The starting design is a 76-residue minibinder that meets its target, a class IV aminotransferase, with two helices and a C-terminal loop.

Target sequence: MTCCDAMMEGPKSAVFTTVRARDGQLFHLDLHLERLQRHAEILGIEIPEFEIPQGLEGLIRIRVDSTGVEFTSKPFYQEIHMEAEGVTVPAPRWSRKIMGTKHGDWNAYREITSEVLNKGADVALLVHEFCIIDGDRVMPLVLDEDGVVWISDSKLGGVDSVTYDVCRPAIIDAGFVISEGRLNERIVARAKEFILLGTGMGAARLTVLDDIDIGDGTDSLQQVCINALGEDWR

Starting binder: MELSRRERRQEIAKLAKVVIPHLRALRDAIRALRESGLADGELERLLAEAYKRVAIVISYLSYNYNGEDENGENWA

The two are predicted to dock like this:
Amino acid sequence: MTCCDAMMEGPKSAVFTTVRARDGQLFHLDLHLERLQRHAEILGIEIPEFEIPQGLEGLIRIRVDSTGVEFTSKPFYQEIHMEAEGVTVPAPRWSRKIMGTKHGDWNAYREITSEVLNKGADVALLVHEFCIIDGDRVMPLVLDEDGVVWISDSKLGGVDSVTYDVCRPAIIDAGFVISEGRLNERIVARAKEFILLGTGMGAARLTVLDDIDIGDGTDSLQQVCINALGEDWR
Amino acid sequence: MELSRRERRQEIAKLAKVVIPHLRALRDAIRALRESGLADGELERLLAEAYKRVAIVISYLSYNYNGEDENGENWA
Repeated sequence: MTCCDAMMEGPKSAVFTTVRARDGQLFHLDLHLERLQRHAEILGIEIPEFEIPQGLEGLIRIRVDSTGVEFTSKPFYQEIHMEAEGVTVPAPRWSRKIMGTKHGDWNAYREITSEVLNKGADVALLVHEFCIIDGDRVMPLVLDEDGVVWISDSKLGGVDSVTYDVCRPAIIDAGFVISEGRLNERIVARAKEFILLGTGMGAARLTVLDDIDIGDGTDSLQQVCINALGEDWR
Repeated sequence: MELSRRERRQEIAKLAKVVIPHLRALRDAIRALRESGLADGELERLLAEAYKRVAIVISYLSYNYNGEDENGENWA
């Protein structure tokens, strides 16, 4: 069954992005297509010319593989979390170049999400070298006592987030300083706010991680992100 | 003695594994009846509404409590 074996997923077999569509409109499509192109170039995948189908609604996966471009839609209805609880999980690893792309070998992330939801947590925070590098469905932002918003060093392999790209200008305009660093246990333990940004969750505040309370109850960064995303996020 | 948020969500996740297959079967049955072309008027309106509600509940439970989706993807 060589054809079926060739369709078994390795990281370079496909690239994808997930876009919210409502009332015939795909939100932040330009950012999603830019990310898709960047990841495709890293993975060595050529994106053919394609047209956006009419009438797309919900959560839309745009996936490119050797057979072309595939659009898959499903109803979008995700629980809106003002607050979330998380658990840390070892990050899946590929070669350094592959890490951070939305690639064809996605099963490890899917399995992590299923496991943490089955345990009653809302999200997994992915750890590499004692640092949170990404979330299973979200990008972590950690606000410290000095007004610095810490994000994971991109060299550690997290996915570049469209949701963060949407929020970033508003975060800066609100007077926060954004810095890349290692999201280690010390930074997390001292966090004023720990924010989770994602296509599904929008902007949630992490209040518990591994059964330890996180943050001091403030939500100023969260509100900036919620306002930047606007109501069309849903 | 009340369940914690974590414990309550874990119990819902267990129930979701049981409930989702039934909801999918119902959704598919509604779709088949609508595609048959036999329903019109008020019956078609009710079937369309029911289809939408069932699909929403499937999506809600799958994404928030089960981590499964029909296409095998995690949404990040």

On the binder's first helix, Arg5 and Arg9 form salt bridges with target Asp122, and Arg6 pairs with target Glu85 and Asp211. The second helix lays Ile56, Ser59 and Tyr60 along the target loop from Pro75 to Glu79. In the binder's tail, Asp69 and Glu73 pair with target Lys74 and Arg61, while Trp75 rests against target Thr18, Leu59 and Lys74. All structures and binding effects here are computed predictions, not experimental measurements.

## Variant 1: position 64

Mutating Asn64 to Tyr in the second helix is expected to help. The asparagine only grazes target Gln78, His81 and Leu117, whereas the tyrosine packs against His81 and hydrogen-bonds to the backbone of target Gly200. A long ring with a polar tip probably spans a gap that asparagine cannot. Although binder Ile56 loses contact with target Tyr77, this becomes the working design.

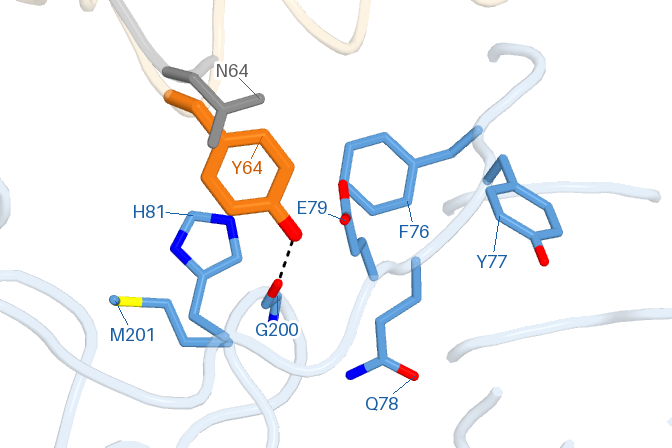
Asn64 to Tyr, with the old side chain gray, the new one orange and target residues, including His81 and Gly200, blue. Dashes in these pictures mark polar contacts in a single prediction; the text counts only contacts that most of the models share.

## Variant 2: position 6

Arg6 to Tyr is strongly disfavored by the calculation. In the first helix, the arginine pairs with target Glu85 and Asp211 and lies against Gly120 and Ala121. With tyrosine, the binder cannot be placed reliably. Lost charge, a poorly accommodated ring or both could be responsible, and the mutation is dropped.

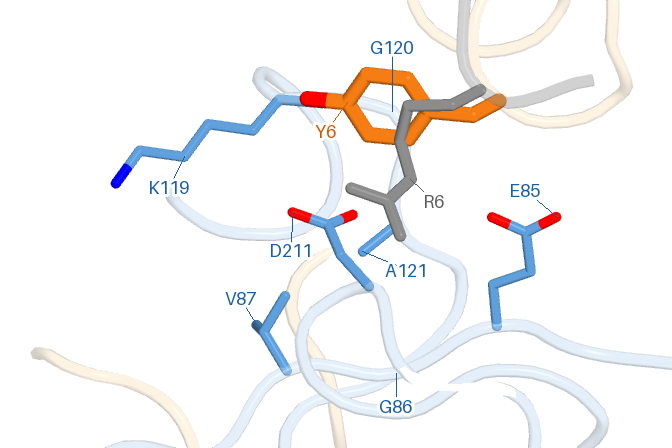
Arg6 to Tyr, overlaid on the earlier pose near target Glu85, Gly120 and Asp211.

## Variant 3: position 60

Changing Tyr60 to Asn is expected to hurt badly. This second-helix tyrosine both packs against target Glu79 and hydrogen-bonds to it. The variant has no dependable model, but asparagine is plausibly too short to do both jobs. Tyr60 stays.

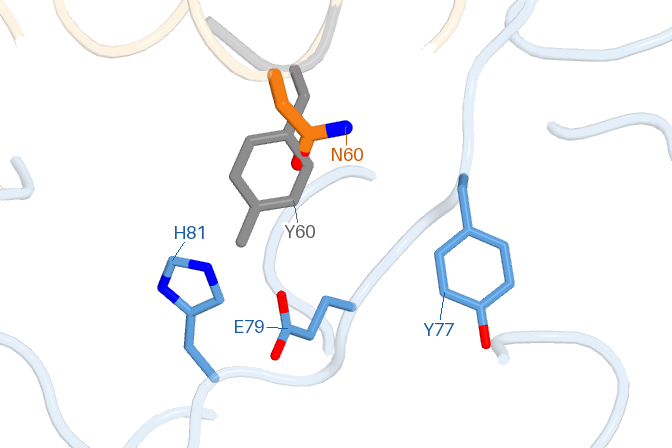
Tyr60 to Asn, laid onto the earlier pose beside target Tyr77, Glu79 and His81.

## Variant 4: positions 6 and 13

The calculation strongly disfavors Arg6 to Pro combined with Ala13 to Ile. Proline removes the arginine's charge and may distort the first helix, while isoleucine adds bulk where alanine just brushes target Leu117 and Asn118. No clear binding arrangement emerges, and the two effects cannot be separated. Neither mutation is kept.

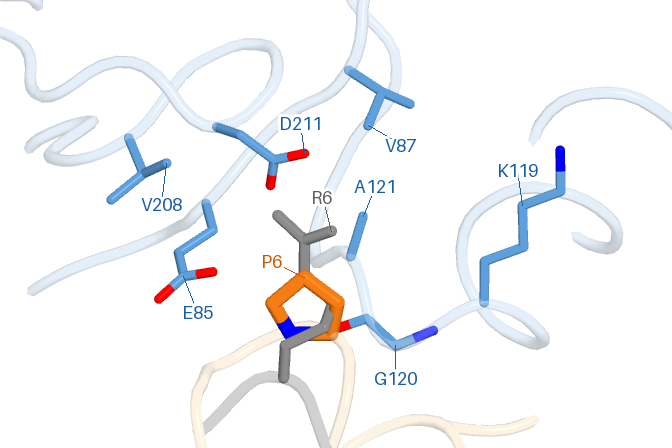
Arg6 to Pro, superimposed on the earlier pose near target Glu85, Gly120 and Asp211.

## Variant 5: positions 63 and 74

Together, Tyr63 to Trp and Asn74 to Trp are expected to hurt greatly. Binder Tyr63, in the second helix, sits among target Phe76, Arg137 and Gly200, and the tail's Asn74 touches target Phe16 and Trp106. Either indole might be too large for its site, but the complex is too uncertain to say which. The working design is unchanged.

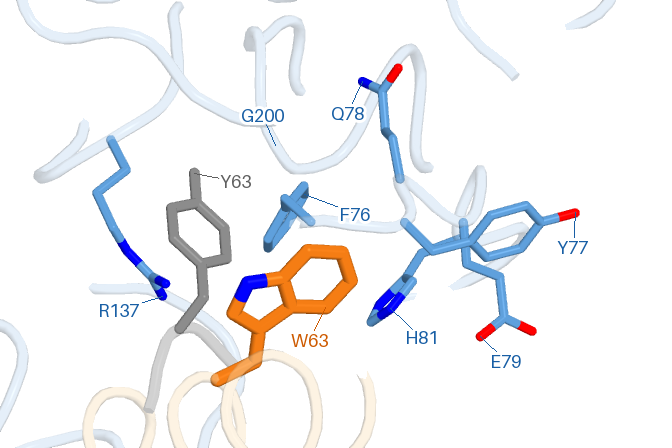
Tyr63 to Trp, overlaid on the earlier pose among target Phe76, Arg137 and Gly200.

## Variant 6: position 9

Arg9 to Leu is heavily disfavored. From the first helix, the arginine forms a salt bridge with target Asp122 and hydrogen-bonds to the backbone of Gly120 and Ala121. Leucine can do neither, which likely explains why the binder finds no convincing position. The arginine is retained.

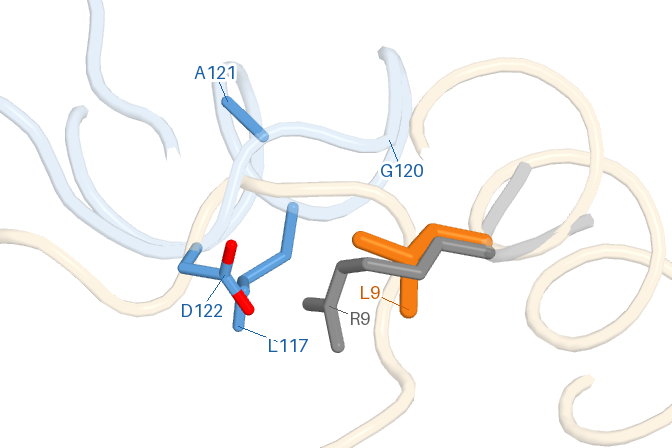
Arg9 to Leu, laid onto the earlier pose beside target Gly120, Ala121 and Asp122.

## Variant 7: position 10

Shortening Gln10 to Asn is expected to hurt severely. The glutamine lies against target Lys119, and the variant cannot be docked with confidence. That modest contact hardly explains so large an effect, though asparagine's poor helix propensity may unsettle the first helix. The mutation is set aside.

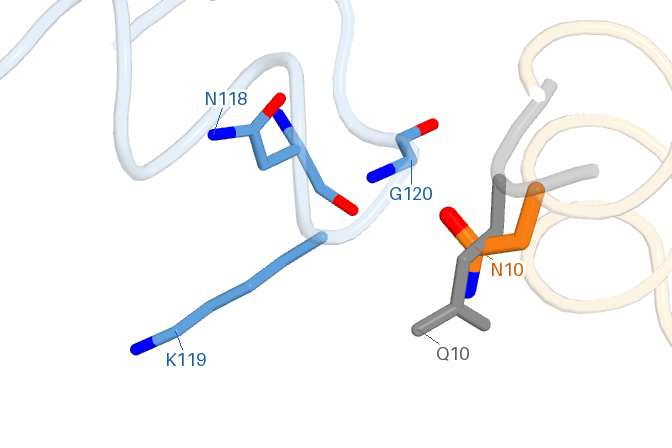
Gln10 to Asn, with target Asn118, Lys119 and Gly120.

## Variant 8: position 66

The calculation favors Asn66 to Thr, and it joins the working design. At the end of the second helix, both residues hydrogen-bond to target Ser114 through their own backbone, so the contacts do not explain the gain.

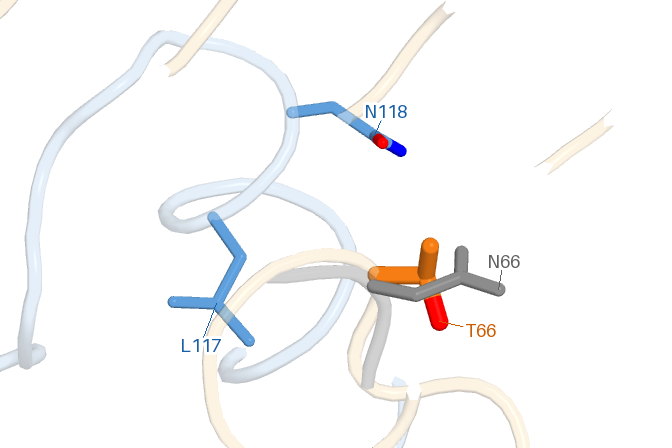
Asn66 to Thr, near target Leu117 and Asn118.

## Variant 9: positions 64 and 68

Tyr64 to Phe with Glu68 to Pro is strongly disfavored. In the working design, Tyr64 packs against target Phe76 and Glu79 and hydrogen-bonds to the backbone of Glu79 and Gly200, while binder Glu68 only skims target Ser114 and Asn118. Losing the hydroxyl or stiffening the tail with proline could each account for the poorly defined complex. Both mutations are discarded.

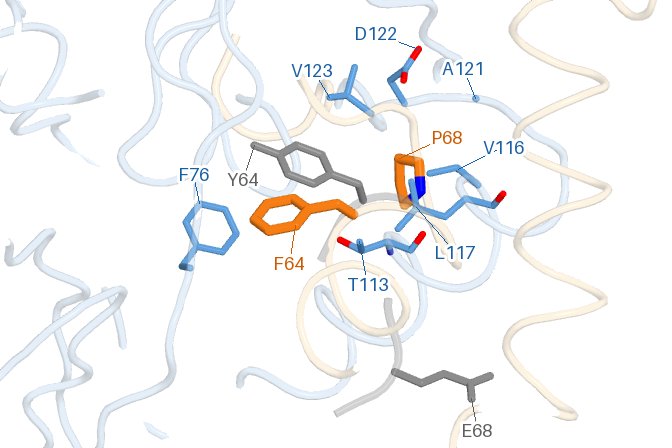
Tyr64 to Phe and Glu68 to Pro, overlaid on the earlier pose with target Phe76, Thr113 and Leu117.

## Variant 10: position 76

Ala76 to Glu, at the binder's C-terminus, is expected to hurt. The glutamate keeps the alanine's contacts with target Lys102 and Arg137 and adds packing and a hydrogen bond at Thr199. However, its backbone no longer bonds to target Thr18, and binder Tyr60 loses its hydrogen bond to target Glu79. Those losses may outweigh the gains, and alanine stays.

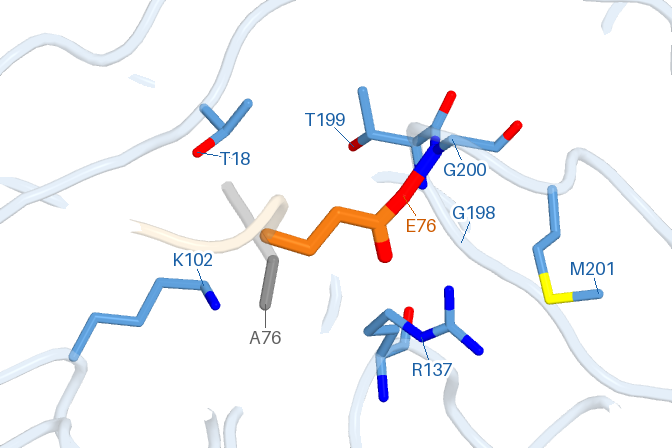
Ala76 to Glu, among target Thr18, Lys102, Arg137 and Thr199.

## Variant 11: positions 10 and 56

Pairing Gln10 to Ala with Ile56 to Leu is expected to help, and both are carried forward. Alanine still touches target Lys119, so the glutamine's amide appears dispensable, and unlike asparagine it suits a helix. In the second helix, isoleucine reaches only target Pro75, whereas leucine also covers Phe76 and Tyr77. That broader hydrophobic contact is a plausible source of the gain, though neither mutation is tested alone. Binder Arg6 meanwhile loses its salt bridge to target Glu85.

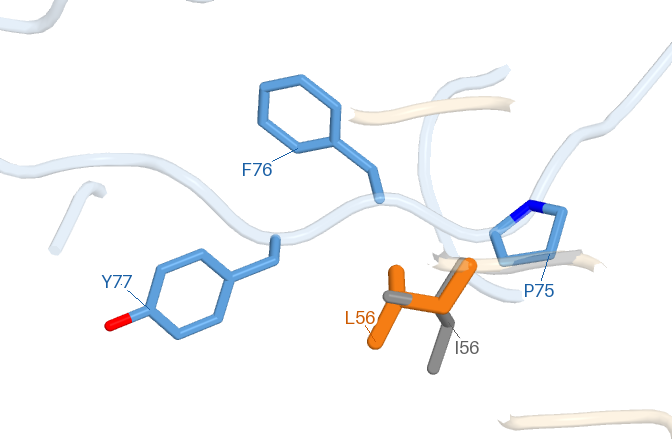
Ile56 to Leu, beside target Pro75, Phe76 and Tyr77.

## Variant 12: position 76

Ala76 to Tyr comes out essentially neutral. The terminal ring lies against target Leu59 and Arg137 and hydrogen-bonds to Lys74, and binder Asn74 gains bonds to target Arg61, Asn107 and Arg110. In exchange, the terminal backbone bond to target Thr18 disappears, as does the bond from binder Gly72 to target Arg110. The added contacts bring no net predicted benefit, so alanine remains.

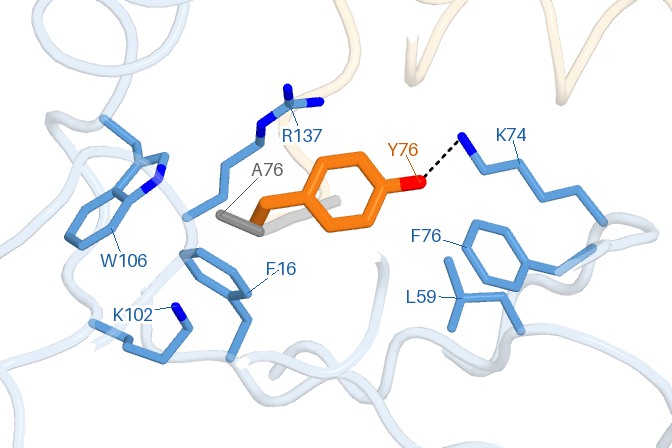
Ala76 to Tyr, with target Leu59, Lys74, Lys102 and Arg137.

## Variant 13: positions 64 and 69

The combination of Tyr64 to Phe and Asp69 to Arg is expected to hurt considerably. Phenylalanine again lacks a hydroxyl to offer the target backbone. The tail's Asp69 now makes only glancing contact with target Lys74, but an arginine there could be repelled. No trustworthy complex results, and neither mutation is adopted. The recurring phenylalanine is suspect, although it never appears alone.

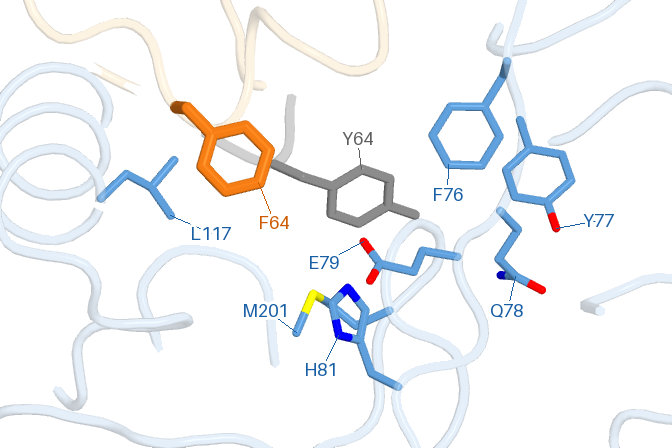
Tyr64 to Phe, superimposed on the earlier pose near target Phe76, Glu79 and His81.

## Variant 14: positions 56 and 59

Leu56 to Ile together with Ser59 to Ile is disfavored by the calculation. In the second helix, position 56 retreats to target Pro75 alone. Binder Ile59 packs against target Lys74, Pro75 and Phe76 but gives up the serine's hydrogen bond to the Pro75 backbone. Binder Tyr64 also loses its bond to target Gly200, and Trp75 its contact with target Ile60 and Thr72, suggesting that the pair shifts how the binder sits. Leucine and serine stay.

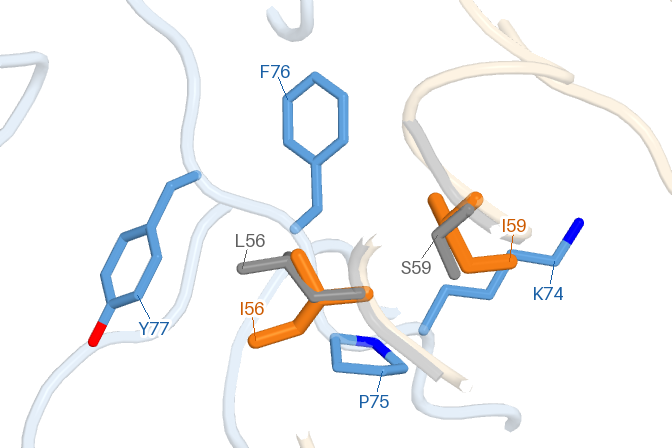
Ser59 to Ile and Leu56 to Ile, along target Lys74 through Tyr77.

## Variant 15: position 73

Trimming Glu73 to Asp makes no appreciable predicted difference. Either acid in the tail forms a salt bridge with target Arg61, so length seems to matter little here. Binder Tyr64 swaps its hydrogen bond to the backbone of target Gly200 for one to Tyr77. The working design keeps glutamate.

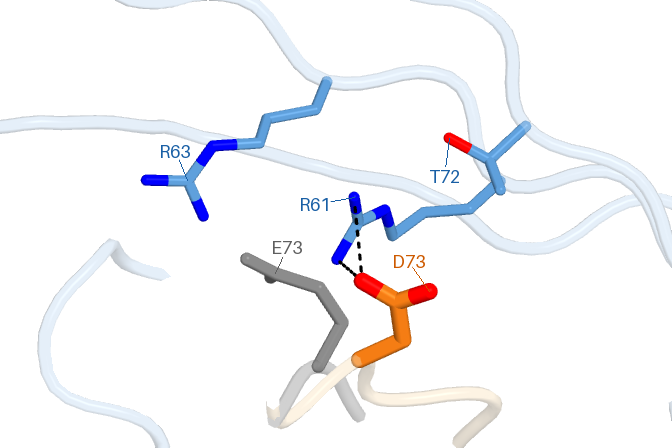
Glu73 to Asp, near target Arg61, Arg63 and Thr72.

## Variant 16: positions 6 and 74

Arg6 to Ser with Asn74 to Tyr is favored by the calculation, and both enter the working design. Serine stays against target Gly120 but forfeits the salt bridge to Asp211. In the tail, where asparagine touches target Trp106 and Arg110, tyrosine packs against Phe16, Arg61 and Trp106, good neighbors for an aromatic ring. Binder Ser62 gains a hydrogen bond to target Lys74, and Tyr64 trades target Gly200 for Tyr77.

The credit cannot be divided, but position 6 evidently can do without its charge in this setting. The earlier penalty for tyrosine there may therefore owe more to shape.

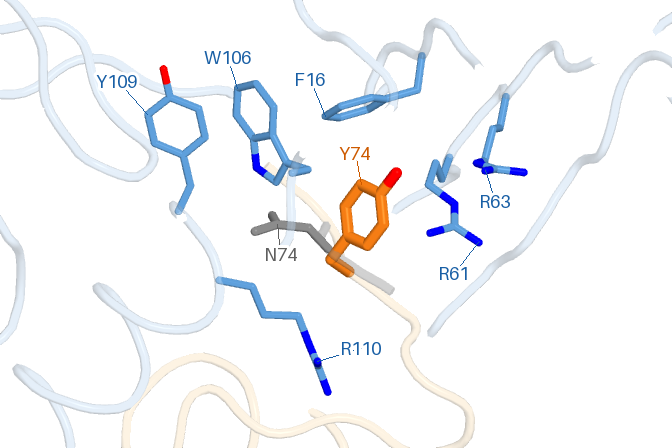
Asn74 to Tyr, among target Phe16, Arg61, Trp106 and Arg110.

## Variant 17: position 67

Gly67 to Asn is expected to hurt a great deal and is not kept. The glycine, just past the second helix, makes only faint contact with target Arg110, Thr113, Ser114 and Leu117. The variant's placement is unresolved, but a side chain here may crowd that target helix or hinder the turn into the tail.

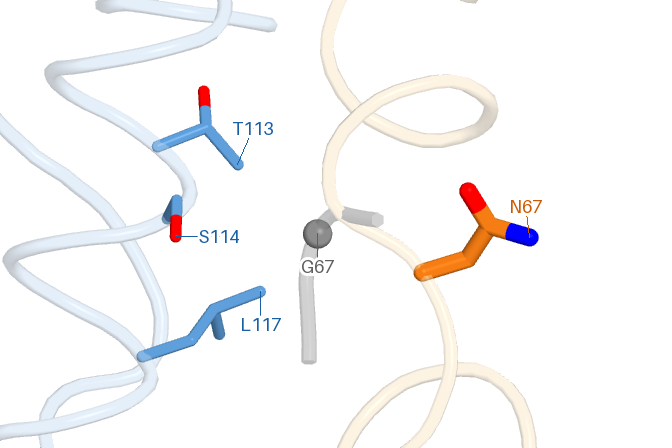
Gly67 to Asn, beside target Thr113, Ser114 and Leu117.

## The best design and what the target wants

Variant 16 is the best overall, strongly favored over the start by the calculation and modelled with a confident interface. It carries Arg6 to Ser, Gln10 to Ala, Ile56 to Leu, Asn64 to Tyr, Asn66 to Thr and Asn74 to Tyr.

Final binder: MELSRSERRAEIAKLAKVVIPHLRALRDAIRALRESGLADGELERLLAEAYKRVALVISYLSYYYTGEDENGEYWA

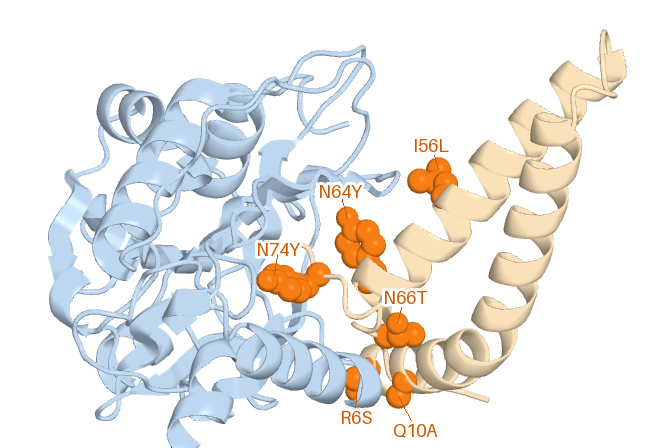
The whole final complex, with the target pale blue, the binder pale orange and side chains that differ from the start as orange spheres.

On the binder's first helix, the predictions favor arginine at position 9, which bonds to the target backbone and, with Arg5, pairs with target Asp122. Small residues are accommodated at 6 and 10. On the second helix, they favor tyrosines at 60 and 64, which offer both packing and hydrogen bonds around target Glu79, and threonine at 66. The best model also has leucine at 56 and serine at 59 against target Pro75, and tyrosine at 63 against target Phe76 and Arg137. Its tail keeps glycine at 67, sets Tyr74 against target Phe16 and Trp106, and lays Trp75, never varied, across the target's strands. Either acid serves at 73, and alanine suffices at 76.

The predictions argue against tyrosine at binder position 6, leucine at 9, asparagine at 10, 60 or 67, and glutamate at 76. Proline at 6 or 68, isoleucine at 13, 56 or 59, tryptophan at 63 or 74, phenylalanine at 64 and arginine at 69 are disfavored only as members of pairs, so the case against each is less certain.